Designing a minibinder against a Pseudomonas acyl carrier protein

The target is an acyl carrier protein from Pseudomonas: MMIMEDVMKRVKELVAEHLEAAVVDVKPTSDITKDFKGSSLELVELSMALQEEFNIDIPDEEIEKFKTVQNIVDYISKNKK

The starting design is a minibinder of 69 residues: PGPGDYTPEERARARAEFRRLKAEIFSLPSVSPRERRMVEAYDRFFDRLVPDEVVAAMRRTLAAARAAQ

Backbone model:
Amino acid sequence: MMIMEDVMKRVKELVAEHLEAAVVDVKPTSDITKDFKGSSLELVELSMALQEEFNIDIPDEEIEKFKTVQNIVDYISKNKK
Amino acid sequence: PGPGDYTPEERARARAEFRRLKAEIFSLPSVSPRERRMVEAYDRFFDRLVPDEVVAAMRRTLAAARAAQ
Repeated sequence: MMIMEDVMKRVKELVAEHLEAAVVDVKPTSDITKDFKGSSLELVELSMALQEEFNIDIPDEEIEKFKTVQNIVDYISKNKK
Repeated sequence: PGPGDYTPEERARARAEFRRLKAEIFSLPSVSPRERRMVEAYDRFFDRLVPDEVVAAMRRTLAAARAAQ
């Protein structure tokens, strides 16, 4: 069972891995569409990795709304059990 | 590159190539369930415009699956 701090840590790790950044450079305010060199391909792959890691479903329309790392963490925290 | 960087003909060609690659990938038993889900996610997200990098990713997936046969 993950606590909120663990969710943020894991999301930062996945963002860094998929968008080719150092974990230390990934902030809660980081914009995944602008602040990294990630492409639309890598964003789709990141979305799948998040769903697998946290065992949740993220509808396509929710994925399109994600801008910041904090947005992602908030969604996961609200939707996991 | 965004949708404005491609002509209608280029978009149609890329989409057709994507469908061809998907069919070839799905015909191979070495392709994992996770790889199938990824290809299906590409199919949903890139249903109108398939960027060159997605076609390249599909070609790499096919080549890897053939090598694993």

The site is mostly helical. Target residues L41, V44 and M48 form a hydrophobic strip, with the small polar S39 and S40 at one end and the acidic E45, E52, D60 and E64 around it.

In the starting binder, M38, A41, Y42, F45 and F46 of helix 2 cover the strip. On the same helix, R34 and R37 form salt bridges with target E52, and R44 pairs with target D60. Helix 3 brings E53, V54 and A57 against target L41.

Each variant is built on the best design so far, called the template, and compared with it. Residues belong to the binder unless marked as the target's. All structures and binding effects here are predicted by computation, not measured.

The first variant combines M38L and F45N, and it ranks higher. Leucine keeps the methionine's contact with target M48 but not with target E45, while the small, polar asparagine still meets target V44. Elsewhere, R48 gains a salt bridge to target E64 and L49 reaches target S40, as F46 leaves the interface and E53 eases off target L41. The gain may come from this wider rearrangement, and neither swap can take the credit alone. Both enter the template.

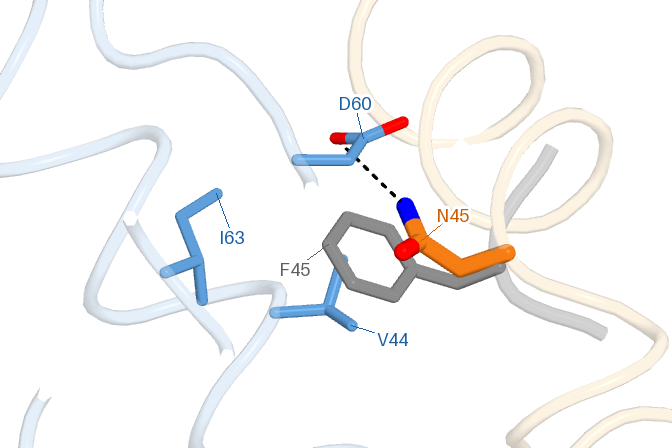
F45N beside target V44, D60 and I63, with the old side chain in gray, the new one in orange and target residues in blue. Here and below, any dashes link polar atoms that lie close in one sampled model; the text follows the consensus of the predictions, so the two can differ.

With R44H and N45R on helix 2, the design ranks far lower. In the template, R44 pairs with target D60 and N45 lies against target V44, but the variant cannot be placed reliably on the target. Histidine, shorter and mostly neutral, probably gives up the salt bridge, and arginine may be a poor neighbor for the valine.

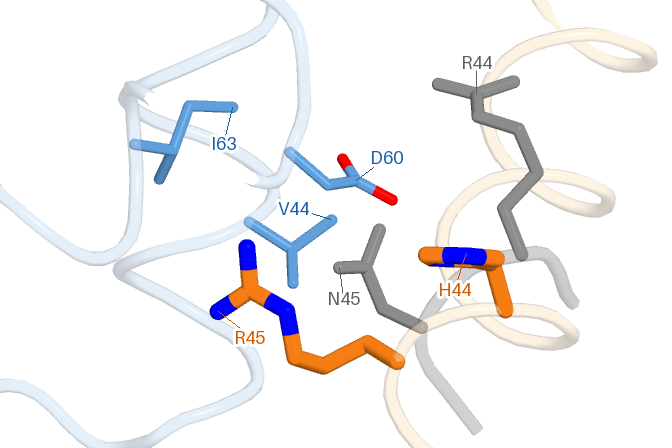
R44H and N45R with target V44, D60 and I63.

R19D is predicted to be harmless, and the template stays as it is. This helix 1 position has no steady contact with the target before or after, which probably explains why even a charge reversal goes unnoticed.

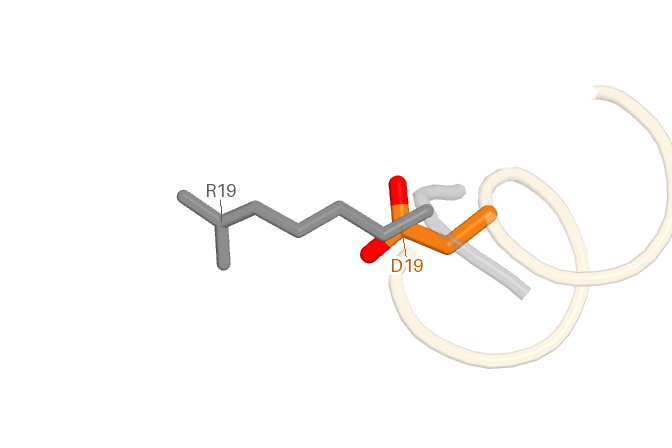
R19D, with no target residue near enough to draw.

Y42E, on helix 2, is predicted to be very harmful. The tyrosine lies across target L41, V44 and E45 and hydrogen bonds to that glutamate. The variant has no dependable binding mode, plausibly because it uncovers the strip and puts a negative charge beside target E45.

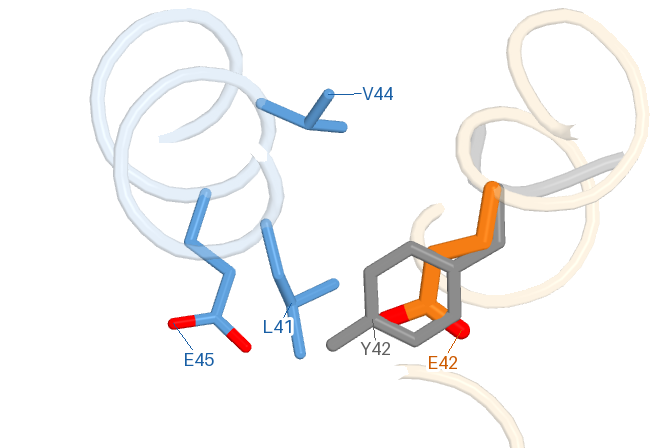
Y42E facing target L41, V44 and E45.

Together, R37Y, E53Y, V54F and R60V rank far lower. R37 had paired with target E52 and V54 had rested on target L41, while E53 and R60 only grazed the site. The new contacts are uncertain, but a lost charge pair and aromatic crowding around target L41 are both possible causes.

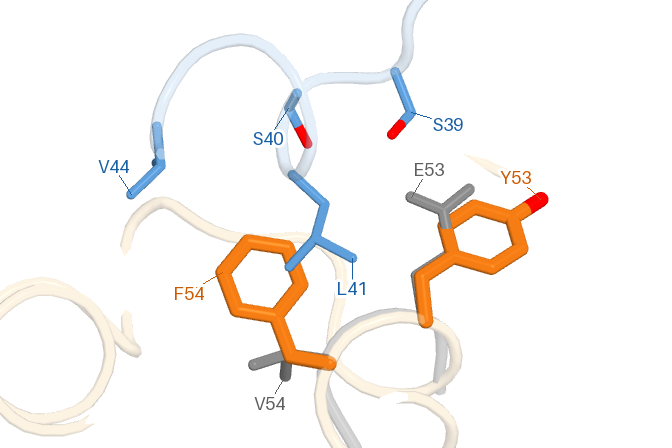
E53Y and V54F laid onto the template's pose, near target S39, S40, L41 and V44.

Pairing R48K with T61R leaves the ranking about the same, so neither is carried forward. Lysine keeps the salt bridge to target E64, with less packing, and R61 on helix 3 reaches target E45 where threonine had no steady partner. The added salt bridge brings the pair no evident benefit.

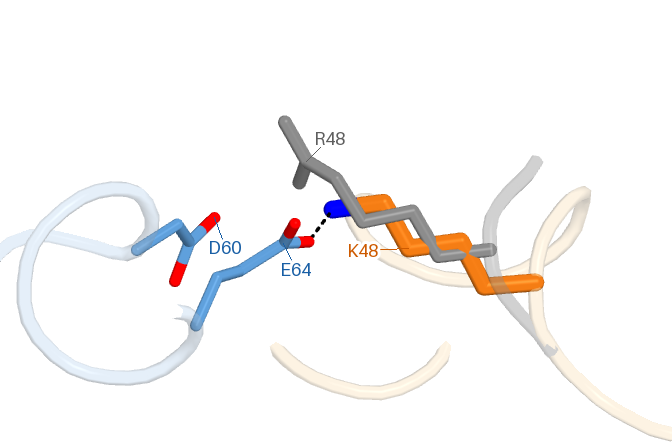
R48K beside target D60 and E64.

A variant carrying L38W, Y42V, L49F and A57W ranks far below the template. All the old residues touch the strip: L38 at target M48, and Y42, A57 and the loop residue L49 at target L41. No convincing complex emerges, perhaps because the large new rings cannot fit where smaller side chains sat.

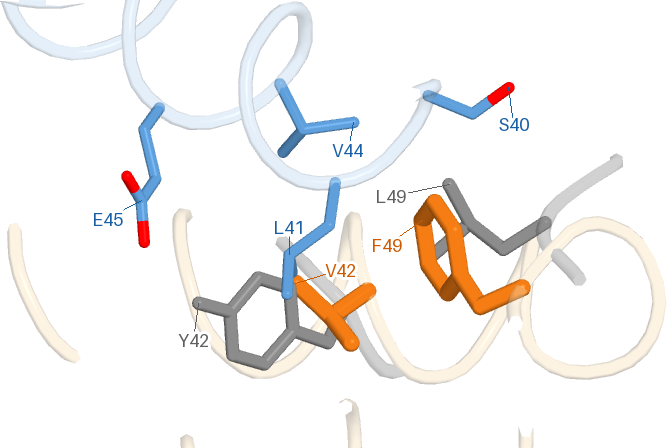
L49F and Y42V with target S40, L41, V44 and E45.

The combination of R37E and R44K is predicted to be very harmful. The arginines had paired with target E52 and D60, and without them the binder's placement is uncertain. Lysine keeps its charge, so a glutamate facing target E52 is the likelier culprit, though the swaps are not tested separately.

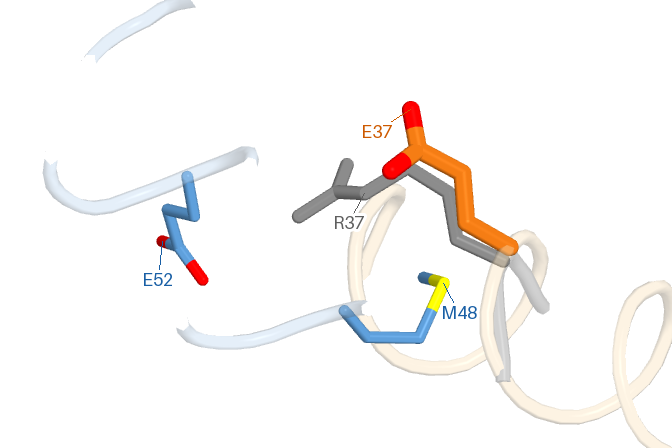
R37E near target M48 and E52.

Swapping in L38V, N45Q, R48L and L49F also ranks far lower. The template uses these positions to reach target M48, V44, E64 and the S40 end of the site, respectively, and the variant finds no reliable fit. Leucine cannot form a salt bridge with target E64, and valine may be too short to cover target M48.

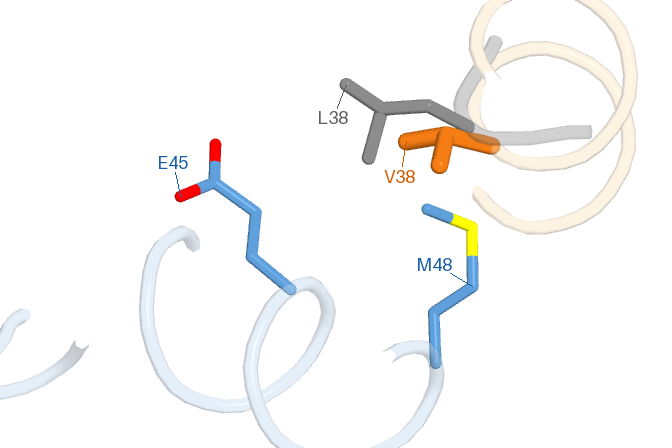
L38V laid onto the template's pose, beside target E45 and M48.

R34H, R37I, R48K and V54W, taken as a set, rank far lower. Here the new contacts can be read. Both arginines lose their salt bridges to target E52: H34 offers it a hydrogen bond instead, and I37 leans on target M48. W54 only brushes target L41, where valine sat snugly. K48 keeps its pairing with target E64 and adds a backbone hydrogen bond to target S40, while A41 and E53 gain contact with the strip. The losses apparently outweigh these gains.

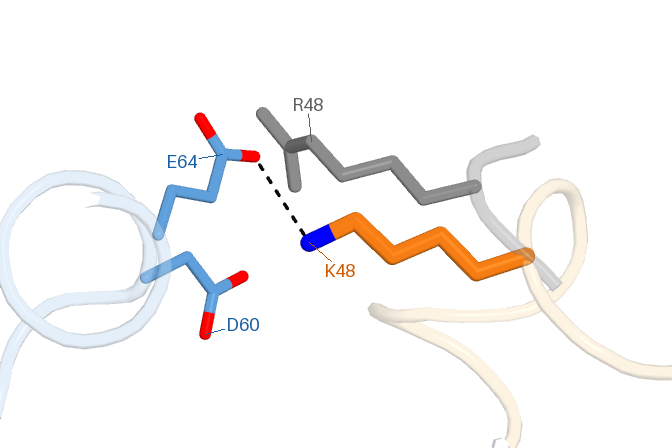
R48K with target D60 and E64.

Restoring methionine with L38M makes little difference, and leucine stays. M38 touches target E45 as well as M48, and A41 gains contact with the strip while R34 and Y42 each lose some. Either side chain seems to serve, which suggests that F45N mattered more in the first variant.

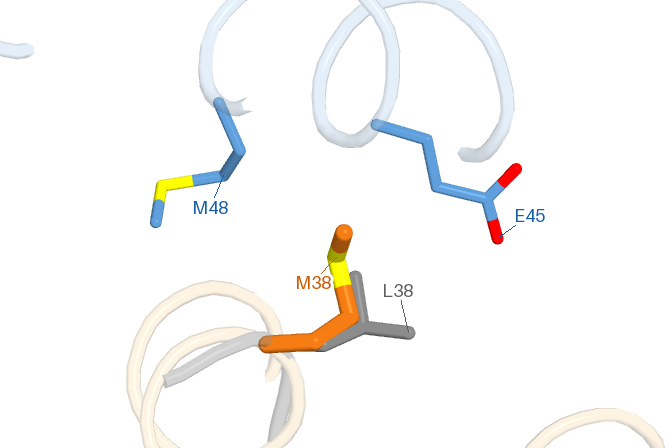
L38M next to target E45 and M48.

Next come A14G, R34Q, V39I and Y42I, which together rank higher and become the template. Q34 rests against target E52 without the old salt bridge. I42 concentrates on target L41, giving up the tyrosine's contacts with target V44 and E45. Positions 14 and 39 have no steady target contact in either form. A41 now meets target M48 and E53 meets target L41, although R37 loses its salt bridge and R48 some packing. A compact hydrophobic residue at 42 may let the helices settle better on the strip, but this variant does not isolate that effect.

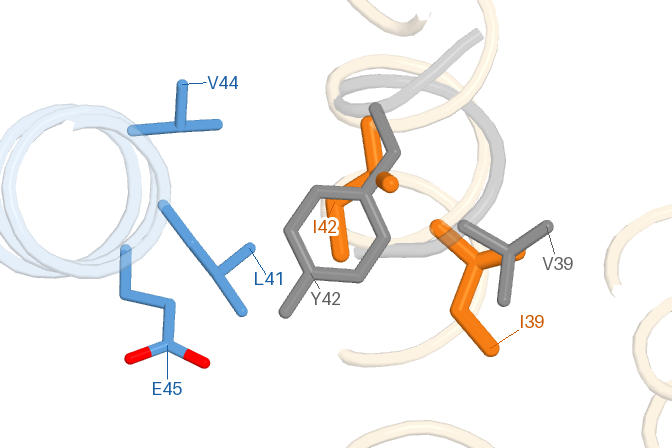
Y42I and V39I with target L41, V44 and E45.

On this template, R37Y, A41S, R44F and L49A are predicted to be very harmful. R37 was only skimming target M48, but A41 sat against it, R44 paired with target D60, and L49 covered target S40 and L41. The variant has no trustworthy placement, possibly because it sheds hydrophobic contact and positive charge at once.

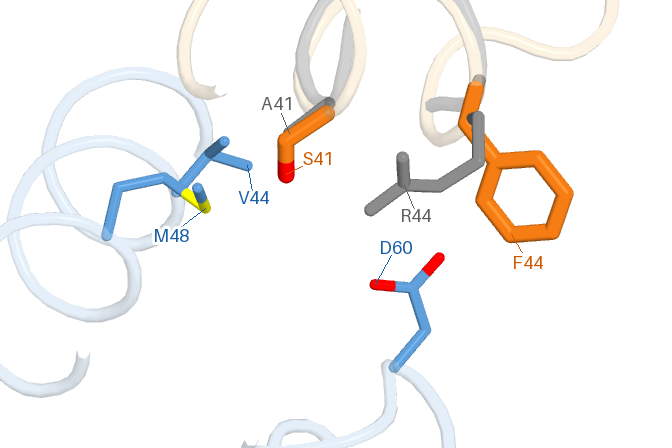
A41S and R44F laid onto the template's pose, with target V44, M48 and D60.

The design with R37I, L38V, N45Y and V54I ranks far lower too. Beforehand, L38 lay against target E45 and M48 and V54 against target L41, with R37 and N45 making only glancing contact. The new arrangement is unresolved. A ring returning to position 45 may contribute, as may the shorter side chain at 38.

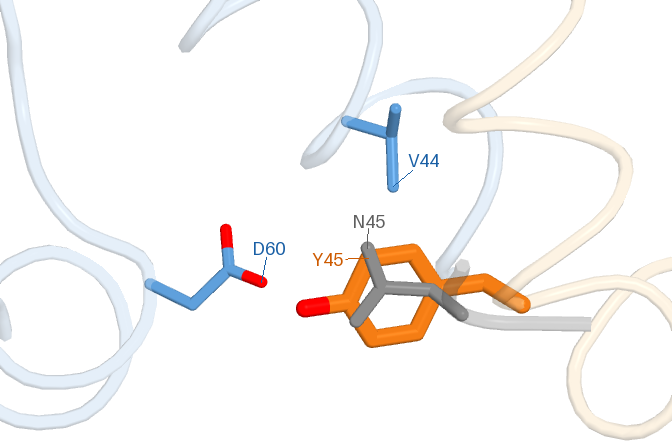
N45Y near target V44 and D60.

Introducing L38Y, I42V, R48T and V54F drops the design far down the ranking. These swaps resize the side chains covering target M48 and L41 and remove the charge that pairs with target E64. With no credible complex to inspect, the blame cannot be divided among them.

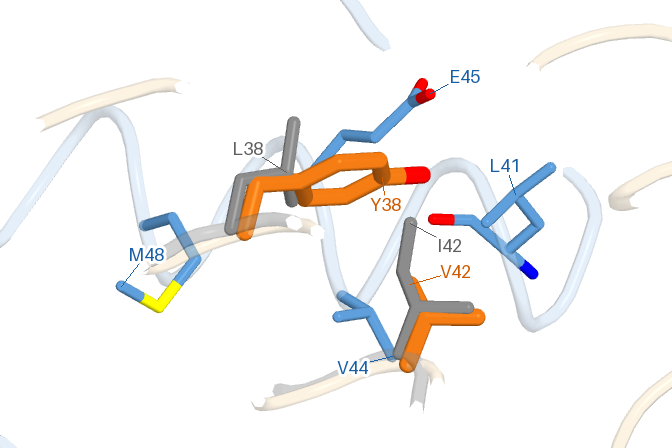
L38Y and I42V laid onto the template's pose, facing target L41, V44, E45 and M48.

Q34I, E35Q, I42Y and A65V produce a variant that ranks lower. I34 touches target E52 as glutamine did, and positions 35 and 65 stay off the interface. Tyrosine recovers its broad contacts and its hydrogen bond to target E45, and R37 again pairs with target E52, but E53 slips away from target L41. The result fits a preference for isoleucine at 42 without proving it, and shows that a richer set of contacts need not rank higher.

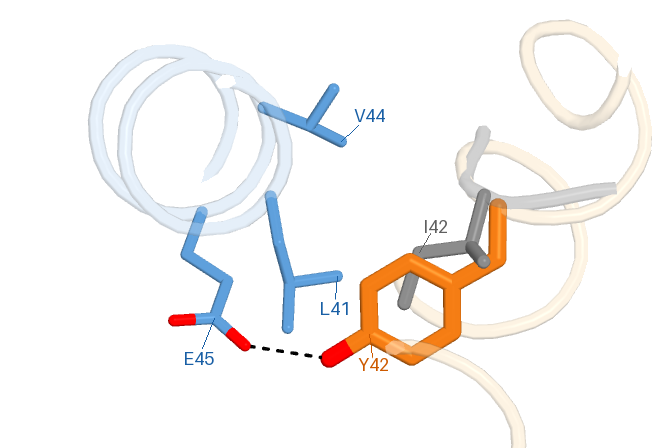
I42Y beside target L41, V44 and E45.

R37V with A57V is predicted to be very harmful. The old residues only graze target M48 and L41, respectively, so their contacts do little to explain why the variant lacks a reliable fit. Valine is less comfortable in a helix than either, and there may be little spare room at 57.

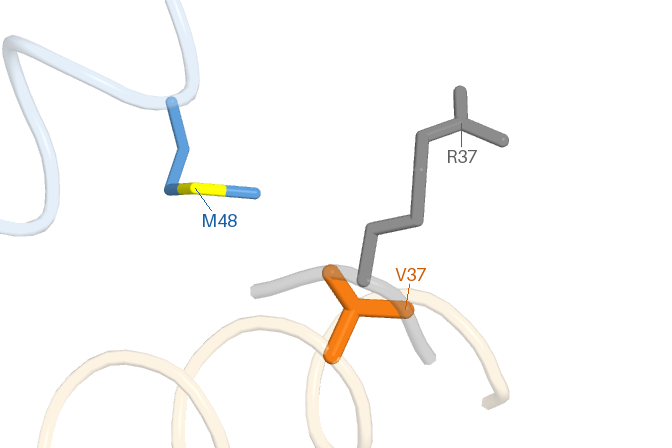
R37V near target M48.

R48K on its own is predicted to be helpful, and it joins the template. Both arginine and lysine form a salt bridge from helix 2 to target E64, so the contacts do not explain the gain. The same swap brought no improvement alongside T61R on an earlier template, which suggests that its value depends on the surrounding sequence.

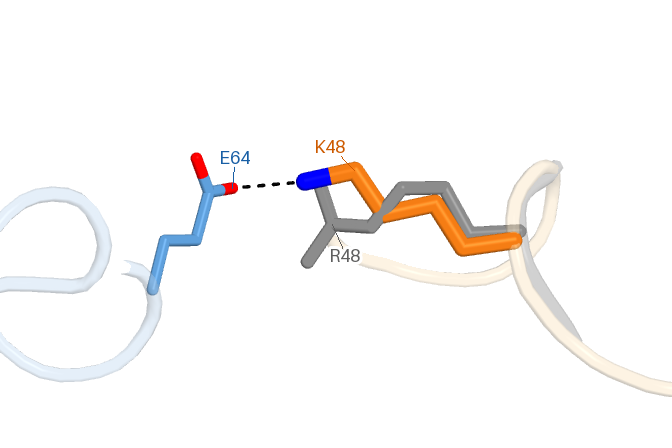
R48K facing target E64.

T61R alone ranks about level with the template and is not kept. Arginine again forms a salt bridge with target E45 where threonine had no steady contact. The cost of pulling these charges from water and fixing a flexible side chain may cancel the attraction.

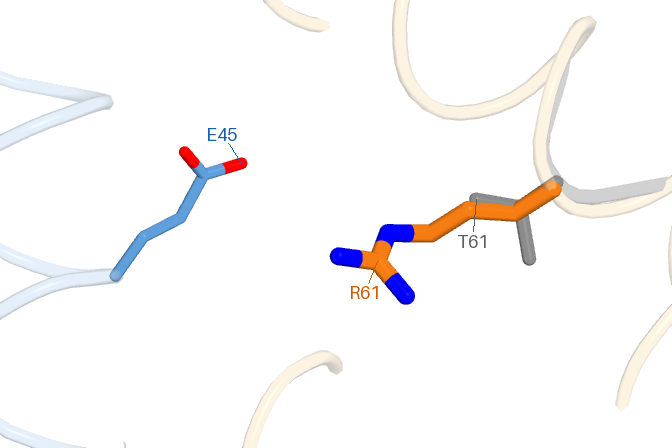
T61R beside target E45.

The best design carries A14G, R34Q, M38L, V39I, Y42I, F45N and R48K, and ranks far higher than the start, with a confidently predicted interface: PGPGDYTPEERARGRAEFRRLKAEIFSLPSVSPQERRLIEAIDRNFDKLVPDEVVAAMRRTLAAARAAQ

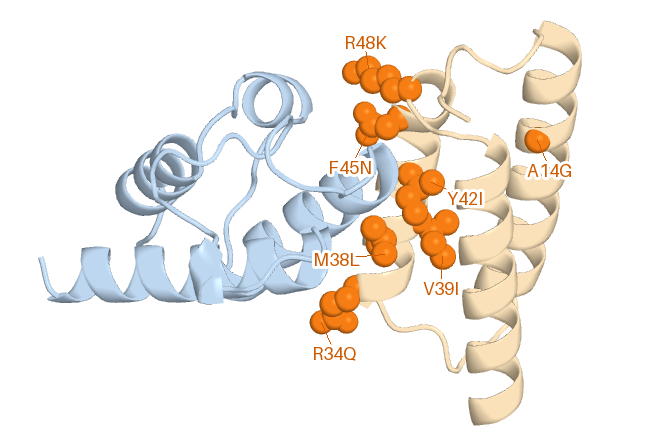
The whole final complex, with the target in pale blue, the binder in pale orange and side chains that differ from the start as orange spheres.

Against this target, the predictions favor modestly sized aliphatic side chains over the hydrophobic strip: L38 and A41 on target M48, and I42, L49 and V54 on target L41. Methionine also serves at 38, and asparagine appears preferable to a ring at 45. Around the strip they favor positive charges, with R37 at target E52, R44 at target D60 and K48 at target E64. Q34 rests on target E52, and E53 hydrogen bonds to target S39 while touching target L41.

The predictions argue against an acid at 42 and, on the evidence of combined swaps, against replacing R37 or R44, removing the charge at 48, or putting aromatic rings at 38, 49, 54 or 57. An extra salt bridge to target E45 earns no clear advantage. The favored binder covers the strip without crowding it and keeps its basic side chains facing target E52, D60 and E64.